User: Which surface of this bacterial flavin reductase family protein does the minibinder cover?

Target: MKIKLGKKTLLYPMPVFMVGTYDKAGKPDLMAAAWGGVFNEGMVCLCLDRGHKTVANLKERKAFTVAVADSGHVAECDYVGIVSANDEADKLGKAGLTAVKSTAVDAPVIDELPLTLECELVSYDDETEQAVGNIINVIADDSIMTGGKVDPAKLKAITYDPVNHTYIQLGEVVGKAFSDGNKLK

Starting binder: SRNRLTATTAAGRRAQLKEIARRLSFDKALEAIRASRYSPAQKEELVEDLYDFFAKGVGPGNN

A model of the two together, with the target as the first chain:
Amino acid sequence: MKIKLGKKTLLYPMPVFMVGTYDKAGKPDLMAAAWGGVFNEGMVCLCLDRGHKTVANLKERKAFTVAVADSGHVAECDYVGIVSANDEADKLGKAGLTAVKSTAVDAPVIDELPLTLECELVSYDDETEQAVGNIINVIADDSIMTGGKVDPAKLKAITYDPVNHTYIQLGEVVGKAFSDGNKLK
Amino acid sequence: SRNRLTATTAAGRRAQLKEIARRLSFDKALEAIRASRYSPAQKEELVEDLYDFFAKGVGPGNN
């Protein structure tokens, strides 16, 4: 029997992305967003509220970073997303996060986050609130590398659970893509 | 006050909460829902909306 849940933004997984930008004066800004993914080859998309400071920043700078939130930094990433700058002038410092200027784009890299996409802005659509970025470069800490490749078991990326309002770490490998289906041939 | 929820329609309540979420921390936006005169069912709906807003990143950010 199937249960109808109505119209809900209910999807799994919902990767948690930390979006870094500079404002007009060069001050780093970081937000948490769970409404994003791959747009096309070498391109990322995010649904970002048109009233958010990040949208003003990325329109001004034409650049942003996307870091993959991981289970080692849940408190830091969540804190940044829930605290108002009106209440805490130095949210990054309070979270123990360090903004370092990217060498590839005009945006900050968060040094403590192990996987970062350095992006140039392709477009922001005010009506759909879609930000599209071209991925200029990917940075990964050597701590998440195995055999010259990013290791998802070391990265420990998290997904947002919109039902229980929790963060869930990606689990074990459960199959081989483009291979396991041969069992049914 | 612009931080008070007073709208009388479902669409108005959601829109008003979204504007509050753009300015306030999660905890303070939640307090605004709790302090409202809405029914328990209306408050529960607004709490779910608040979670969605923050998952999208409507909140005030780092500025």
């Amino acid at each position: 029997m199937k249960i109808k849940l109505g119209k809900k933004t209910l999807l799994y997984p919902m990767p948690v992305f930390m979006v870094g930008t500079y404002d007009k004066a060069g001050k780093p800004d970081l937000m948490a967003a769970a409404w994003g993914g791959v747009f096309n080859e070498g391109m990322v998309c995010l649904c970002l509220d048109r009233g958010h400071k990040t949208v003003a920043n990325l329109k001004e700078r034409k650049a942003f970073t996307v870091a993959v939130a991981d289970s080692g930094h849940v408190a830091e990433c969540d804190y940044v997303g829930i605290v108002s700058a009106n209440d805490e002038a130095d949210k990054l410092g309070k979270a123990g996060l360090t903004a370092v200027k990217s060498t590839a784009v005009d945006a900050p890299v968060i040094d403590e986050l192990p996987l970062t996409l350095e992006c140039e802005l392709v477009s922001y659509d005010d009506e759909t609130e879609q930000a599209v970025g071209n991925i200029i470069n990917v940075i990964a800490d050597d701590s998440i590398m195995t055999g010259g490749k990013v290791d998802p078991a070391k990265l420990k990326a998290i997904t947002y659970d919109p039902v229980n309002h929790t963060y869930i770490q990606l689990g074990e490998v459960v199959g081989k893509a483009f291979s396991d289906g041969n069992k049914l041939k | 006050s612009r931080n008070r929820l007073t709208a009388t329609t479902a669409a108005g309540r959601r829109a008003q909460l979204k504007e509050i979420a753009r300015r306030l921390s999660f905890d303070k936006a939640l307090e605004a829902i709790r302090a409202s005169r809405y029914s328990p069912a209306q408050k529960e709906e607004l709490v779910e909306d608040l979670y969605d807003f923050f998952a999208k990143g409507v909140g005030p950010g780092n500025n």

Reply: It covers a patch of strands, loops and short helical stretches, including target residues 29–35, 47–52 and 81–87, along with Glu129, Tyr160 and His165. Every structure here, and every gain, loss or tie, is computed rather than measured.

User: What happens with glutamate in place of Lys56, in the binder's third helix?

Reply: The lysine lies against the target's Trp35, Cys47 and Asp49 and forms a salt bridge with Glu129. The mutant ranks lower than the starting design. Glutamate still touches Trp35, but puts a negative charge near Asp49 and Glu129, probably turning attraction into repulsion.

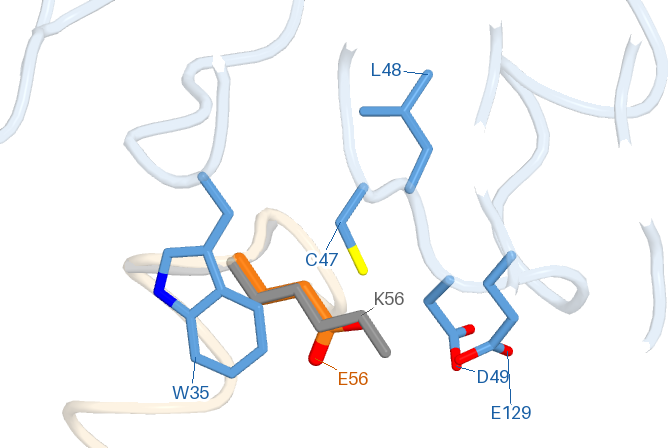
Glutamate in place of Lys56 near Trp35, Asp49 and Glu129, with the old side chain gray, the new one orange and target residues blue. The close-ups each come from a single predicted structure, whose polar contacts are dashed; the description keeps to bonds found in a majority of the models.

User: And tyrosine in place of Val58, in the binder's tail loop?

Reply: The valine rests on the target's Asp49. This mutant ranks about level with the start, which remains the running best. Tyrosine rests on the same aspartate, so its bulk seems to add little. Binder Pro60 gains contact with target Val83, while binder Lys18 loses its salt bridge to Asp49.

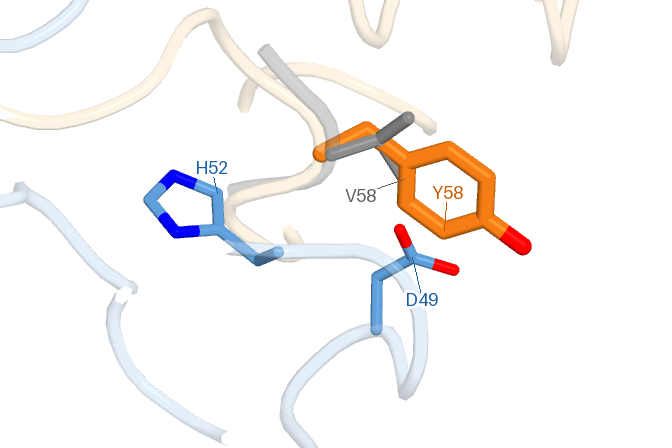
Tyrosine in place of Val58, with target Asp49 and His52.

User: What about serine in place of Pro60, in the same loop?

Reply: The proline sits against the target's Ser84. The edit is predicted to improve binding, and this mutant becomes the running best. Serine hydrogen-bonds to the backbone of target Val83, which proline cannot do through its side chain. That bond, and perhaps a more flexible loop, may explain the gain.

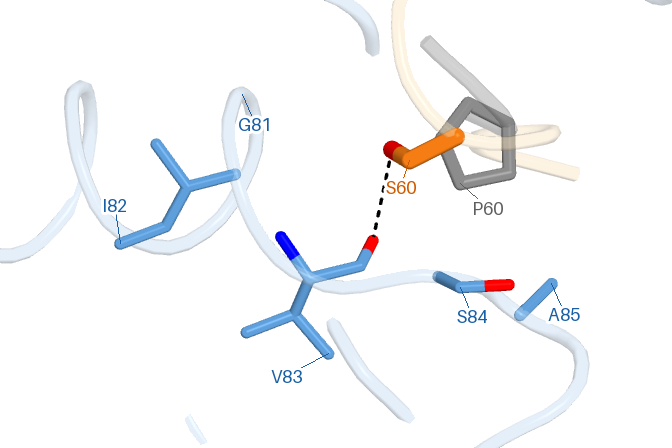
Serine in place of Pro60, beside target residues Gly81 to Ala85.

User: With Ser60 carried forward, how does tryptophan in place of Phe54 fare?

Reply: This third-helix phenylalanine contacts the target's Ile82. The mutant comes out behind in the prediction. Tryptophan reaches target Ala34, Gly81, Tyr160 and Tyr167, but binder Arg23 and Phe26 lose their backbone hydrogen bonds to the target's 82–86 stretch. The larger ring probably disturbs that fit, and new contacts from binder Leu24, Ser25 and Asp27 do not appear to compensate.

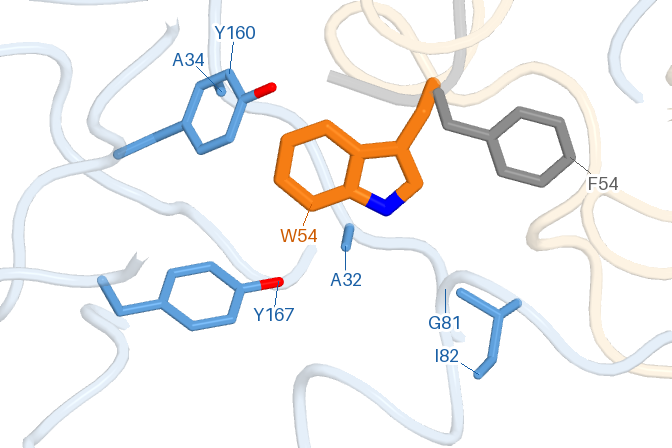
Tryptophan in place of Phe54, among target Ala34, Gly81, Ile82, Tyr160 and Tyr167.

User: What does histidine in place of Ser25 do?

Reply: The serine, in the loop after the binder's first helix, only grazes target Ile82, Val83, Ser84 and Asp87. The edit is predicted to weaken binding. Histidine presses against the last three and hydrogen-bonds to Ser84's backbone. However, binder Arg23 loses its bond to target Asn86, and binder Lys28 its salt bridge to Asp87, suggesting that the ring displaces useful neighboring contacts.

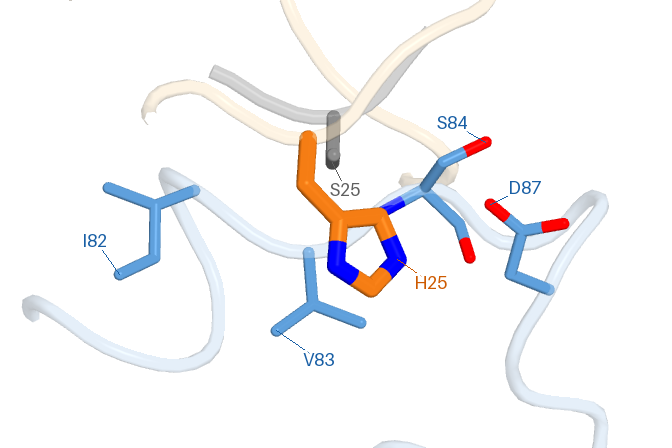
Histidine in place of Ser25, with target Ile82, Val83, Ser84 and Asp87.

User: How about lysine in place of Ala55, in the third helix?

Reply: The alanine touches the target's Tyr160 and shares a backbone hydrogen bond with Ala34. This mutant ranks below the running best. Lysine contacts target Trp35 instead, and the binder shifts, losing the salt bridges from its Lys18 and Arg22 to target Asp49. A long side chain likely cannot fit where the backbones come so close.

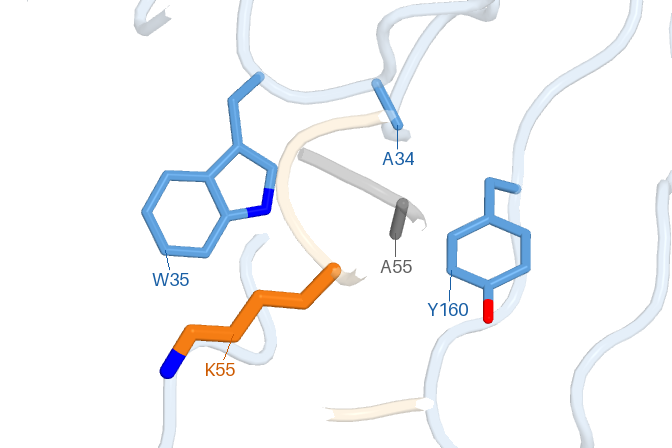
Lysine in place of Ala55, with target Ala34, Trp35 and Tyr160.

User: And glutamate in place of Asp52, on that same helix?

Reply: The aspartate hardly reaches the target's Trp35. Predicted binding is essentially unchanged, so the edit is not kept. The longer glutamate lies against Trp35 and hydrogen-bonds to target Thr9, but these added contacts bring no evident benefit.

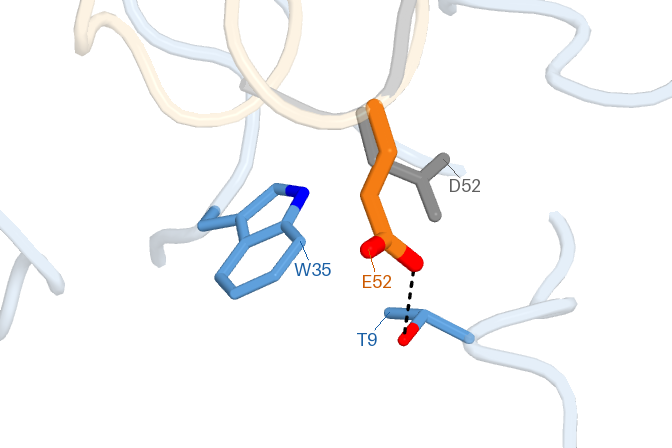
Glutamate in place of Asp52, with target Thr9 and Trp35.

User: What does glutamate in place of Lys56 do now that the binder carries Ser60?

Reply: The lysine still contacts target Trp35, Cys47 and Asp49 and pairs with Glu129. The edit is again predicted to impair binding. Glutamate keeps the Trp35 contact but faces Asp49 and Glu129, so charge repulsion remains the likely cause.

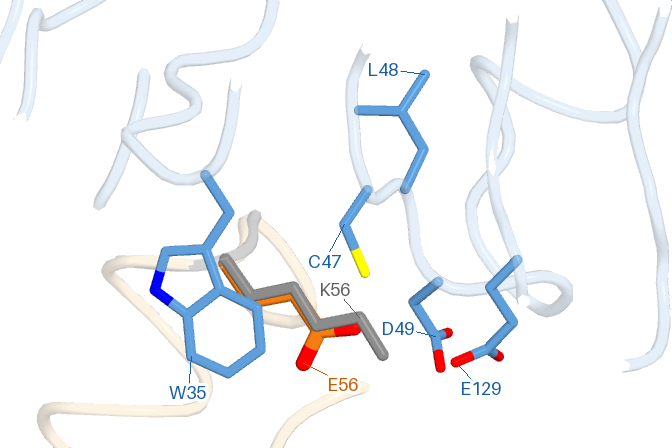
Glutamate in place of Lys56 in the Ser60 binder, near target Trp35, Asp49 and Glu129.

User: What about isoleucine in place of Lys18, in the binder's first helix?

Reply: This lysine forms a salt bridge with the target's Asp49. The mutant comes out far behind in the prediction. Isoleucine makes no lasting target contact, and binder Arg23 and Phe26 lose their backbone bonds to the target. The Tyr58 mutant lost the same salt bridge without penalty, so the cost may lie in losing the positive charge altogether or in this wider loosening.

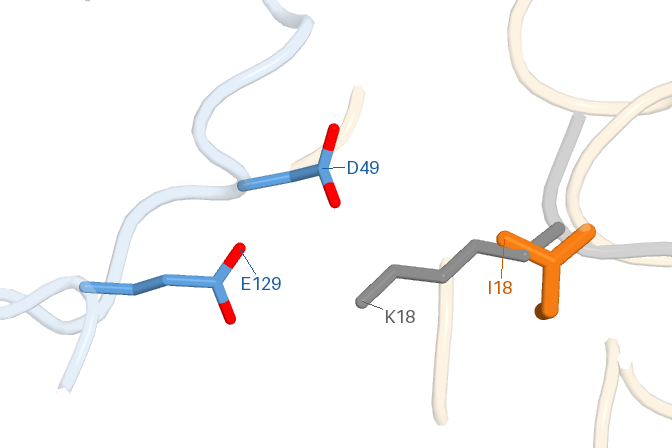
Isoleucine in place of Lys18, with target Asp49 and Glu129.

User: How does alanine in place of Glu48 compare?

Reply: This glutamate, in the binder's third helix, hydrogen-bonds to the target's His165. The mutant ties roughly with the running best and is set aside. Alanine has no stable contact with the target, which suggests the bond contributes little, as is common where water competes for polar groups.

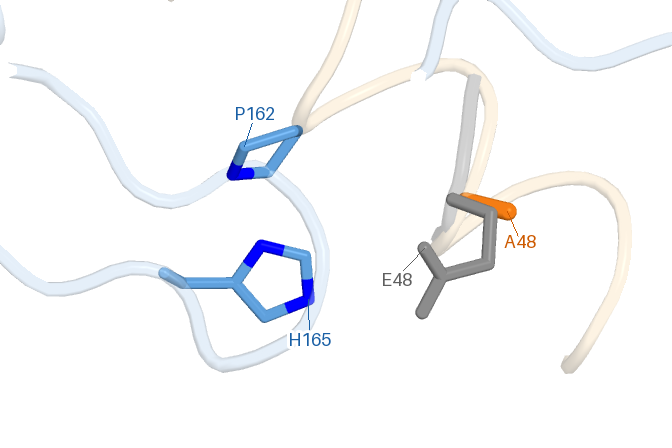
Alanine in place of Glu48, with target Pro162 and His165.

User: And lysine in place of Tyr51, a turn further along?

Reply: The tyrosine lies against the target's His165. This mutant ranks far lower. Lysine also touches His165, while binder Arg23 loses its bond to target Ser84 and binder Asn62 gains one to Asn86. A flexible, charged chain may be a poor substitute for a flat ring, though the contacts alone do not explain so large a drop.

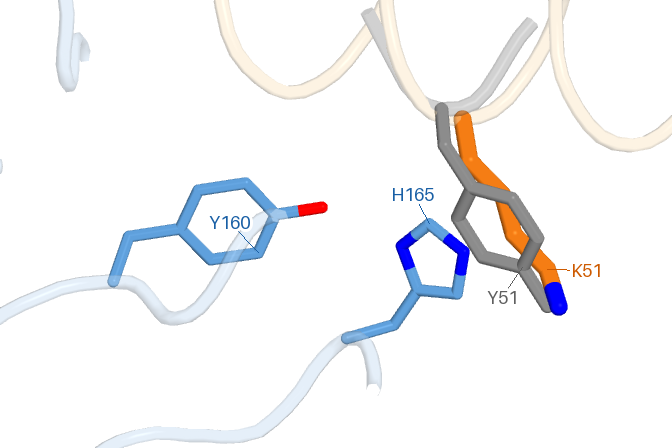
Lysine in place of Tyr51, with target Tyr160 and His165.

User: What happens with threonine in place of Phe54?

Reply: The binder's phenylalanine rests on target Ile82. The edit is predicted to weaken binding. Threonine only brushes target Ala32, Gly81 and Ile82, and binder Arg23 loses its bond to Ser84. Since tryptophan also ranks lower, this spot seems to suit a hydrophobic side chain of about phenylalanine's size.

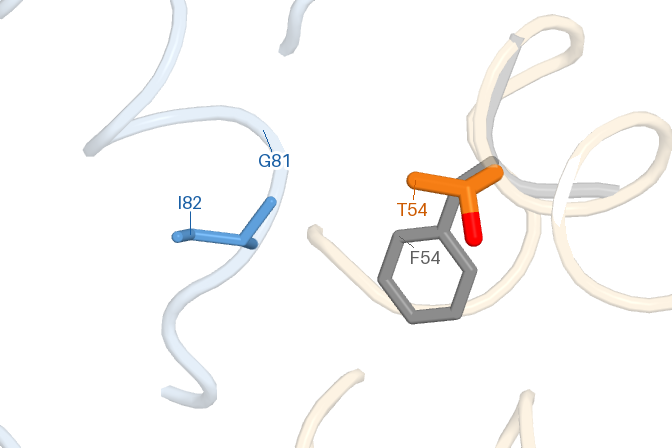
Threonine in place of Phe54, with target Gly81 and Ile82.

User: What about proline in place of Phe26, at the start of the binder's second helix?

Reply: The phenylalanine lies against the target's Ile82, and their backbones share a hydrogen bond. The prediction puts this mutant far behind. Proline still touches Ile82, but the bond is gone, as are target contacts from binder Arg23 and Lys28. Proline has no backbone NH to donate, and the loss of the aromatic ring may matter too.

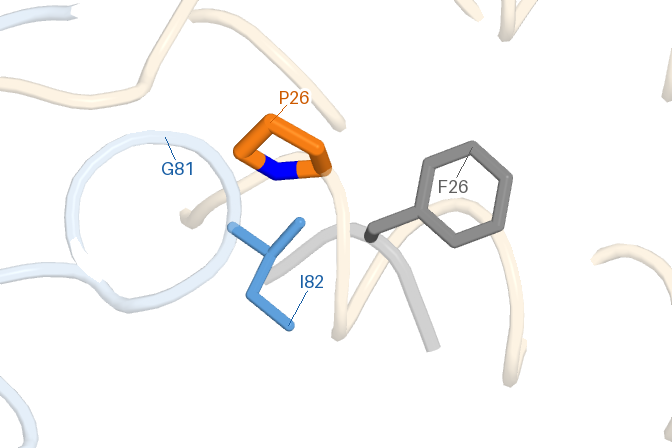
Proline in place of Phe26, with target Gly81 and Ile82.

User: And alanine in place of Val58?

Reply: The binder's valine sits on target Asp49. This mutant comes out far ahead in the prediction and becomes the running best. Alanine touches target Gly81 and makes a backbone hydrogen bond with Ala32. Binder Gly59 gains backbone bonds to target Gly81 and Ala85, and binder Lys56 reaches Leu48, although binder Phe54 leaves Ile82. The small side chain apparently lets the loop settle into a space that neither valine nor tyrosine enters.

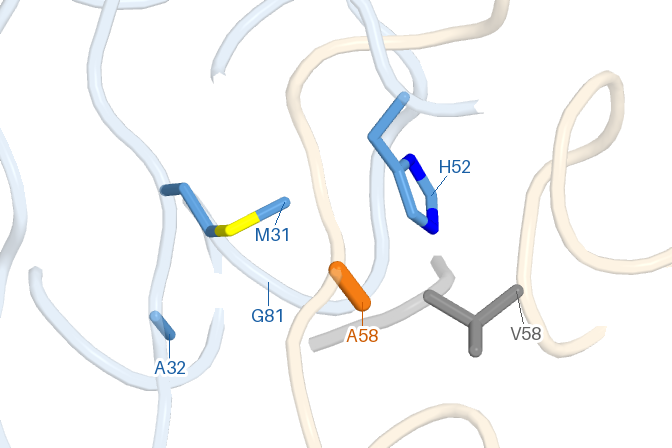
Alanine in place of Val58, with the old binder overlaid on the new pose, near target Met31, Ala32, His52 and Gly81.

User: With Ser60 and Ala58 both kept, what does leucine in place of Phe26 do?

Reply: The binder's phenylalanine still has its side-chain contact and backbone bond with target Ile82. The edit is predicted to impair binding greatly. Leucine keeps both, but binder Phe54 moves from target Gly81 to Ile82, and binder Ala58 loses its contacts with Ala32 and Gly81. Taken with the proline mutant, this suggests that the ring itself helps hold the surrounding interface in position.

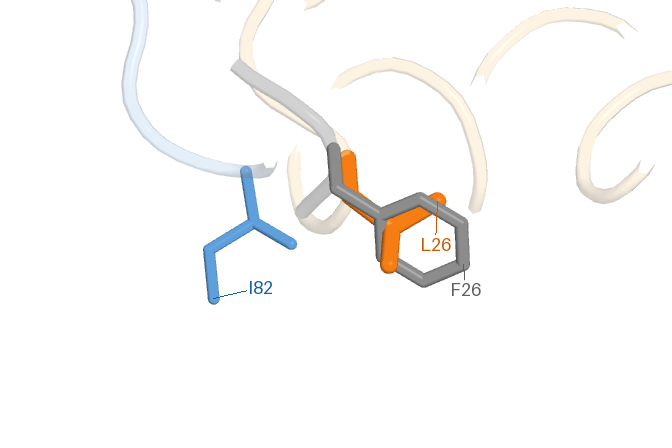
Leucine in place of Phe26, with target Ile82.

User: How does tyrosine in place of Asn62, near the tip of the binder's tail, fare?

Reply: The asparagine hydrogen-bonds to the target's Asn86. The mutant ranks lower than the running best. Tyrosine bonds to Asn86 through its backbone, while binder Gly61 and Asn63 lose contacts with target His52 and Gly51. The bulky ring probably pulls the tail out of position.

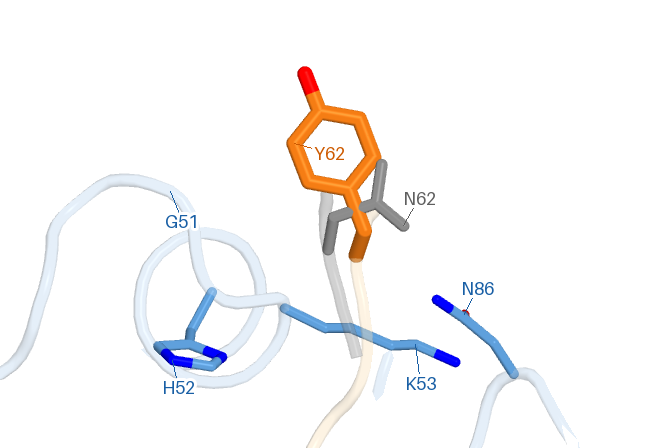
Tyrosine in place of Asn62, with target Gly51, His52, Lys53 and Asn86.

User: Which design is best overall?

Reply: The one with serine in place of Pro60 and alanine in place of Val58. It ranks far higher than the start, and its interface is predicted with confidence. In this model, binder Ser60 has changed partners, touching target Met31 and hydrogen-bonding to His52, Lys53 and Thr54.

Final binder: SRNRLTATTAAGRRAQLKEIARRLSFDKALEAIRASRYSPAQKEELVEDLYDFFAKGAGSGNN

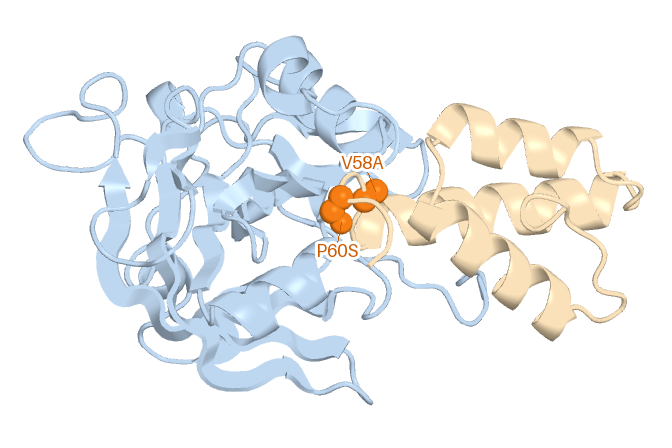
The final complex, with the target pale blue, the binder pale orange and the side chains that differ from the start as orange spheres.

User: So what does this target want from a binder?

Reply: The predictions favor positive side chains at binder positions 18 and 56, facing the target's acidic Asp49 and Glu129. They favor aromatic rings on the binder too: Phe26 against target Ile82, Phe54 beside Gly81, and Tyr51 against His165.

Where the backbones meet, small residues do best in the models. Binder Ala55 and Ala58 allow hydrogen bonds to target Ala34 and Ala32, while Ser60 and Asn62 give the tail polar contacts. Binder positions 48 and 52 seem tolerant of the edits tried.

The predictions argue against a negative charge at binder position 56, isoleucine at 18, losing the ring at 26, 51 or 54, and added bulk at 25, 54, 55 or 62. Extra contacts are not expected to help when they cost the binder its backbone bonds along the target's Gly81 to Asn86 stretch.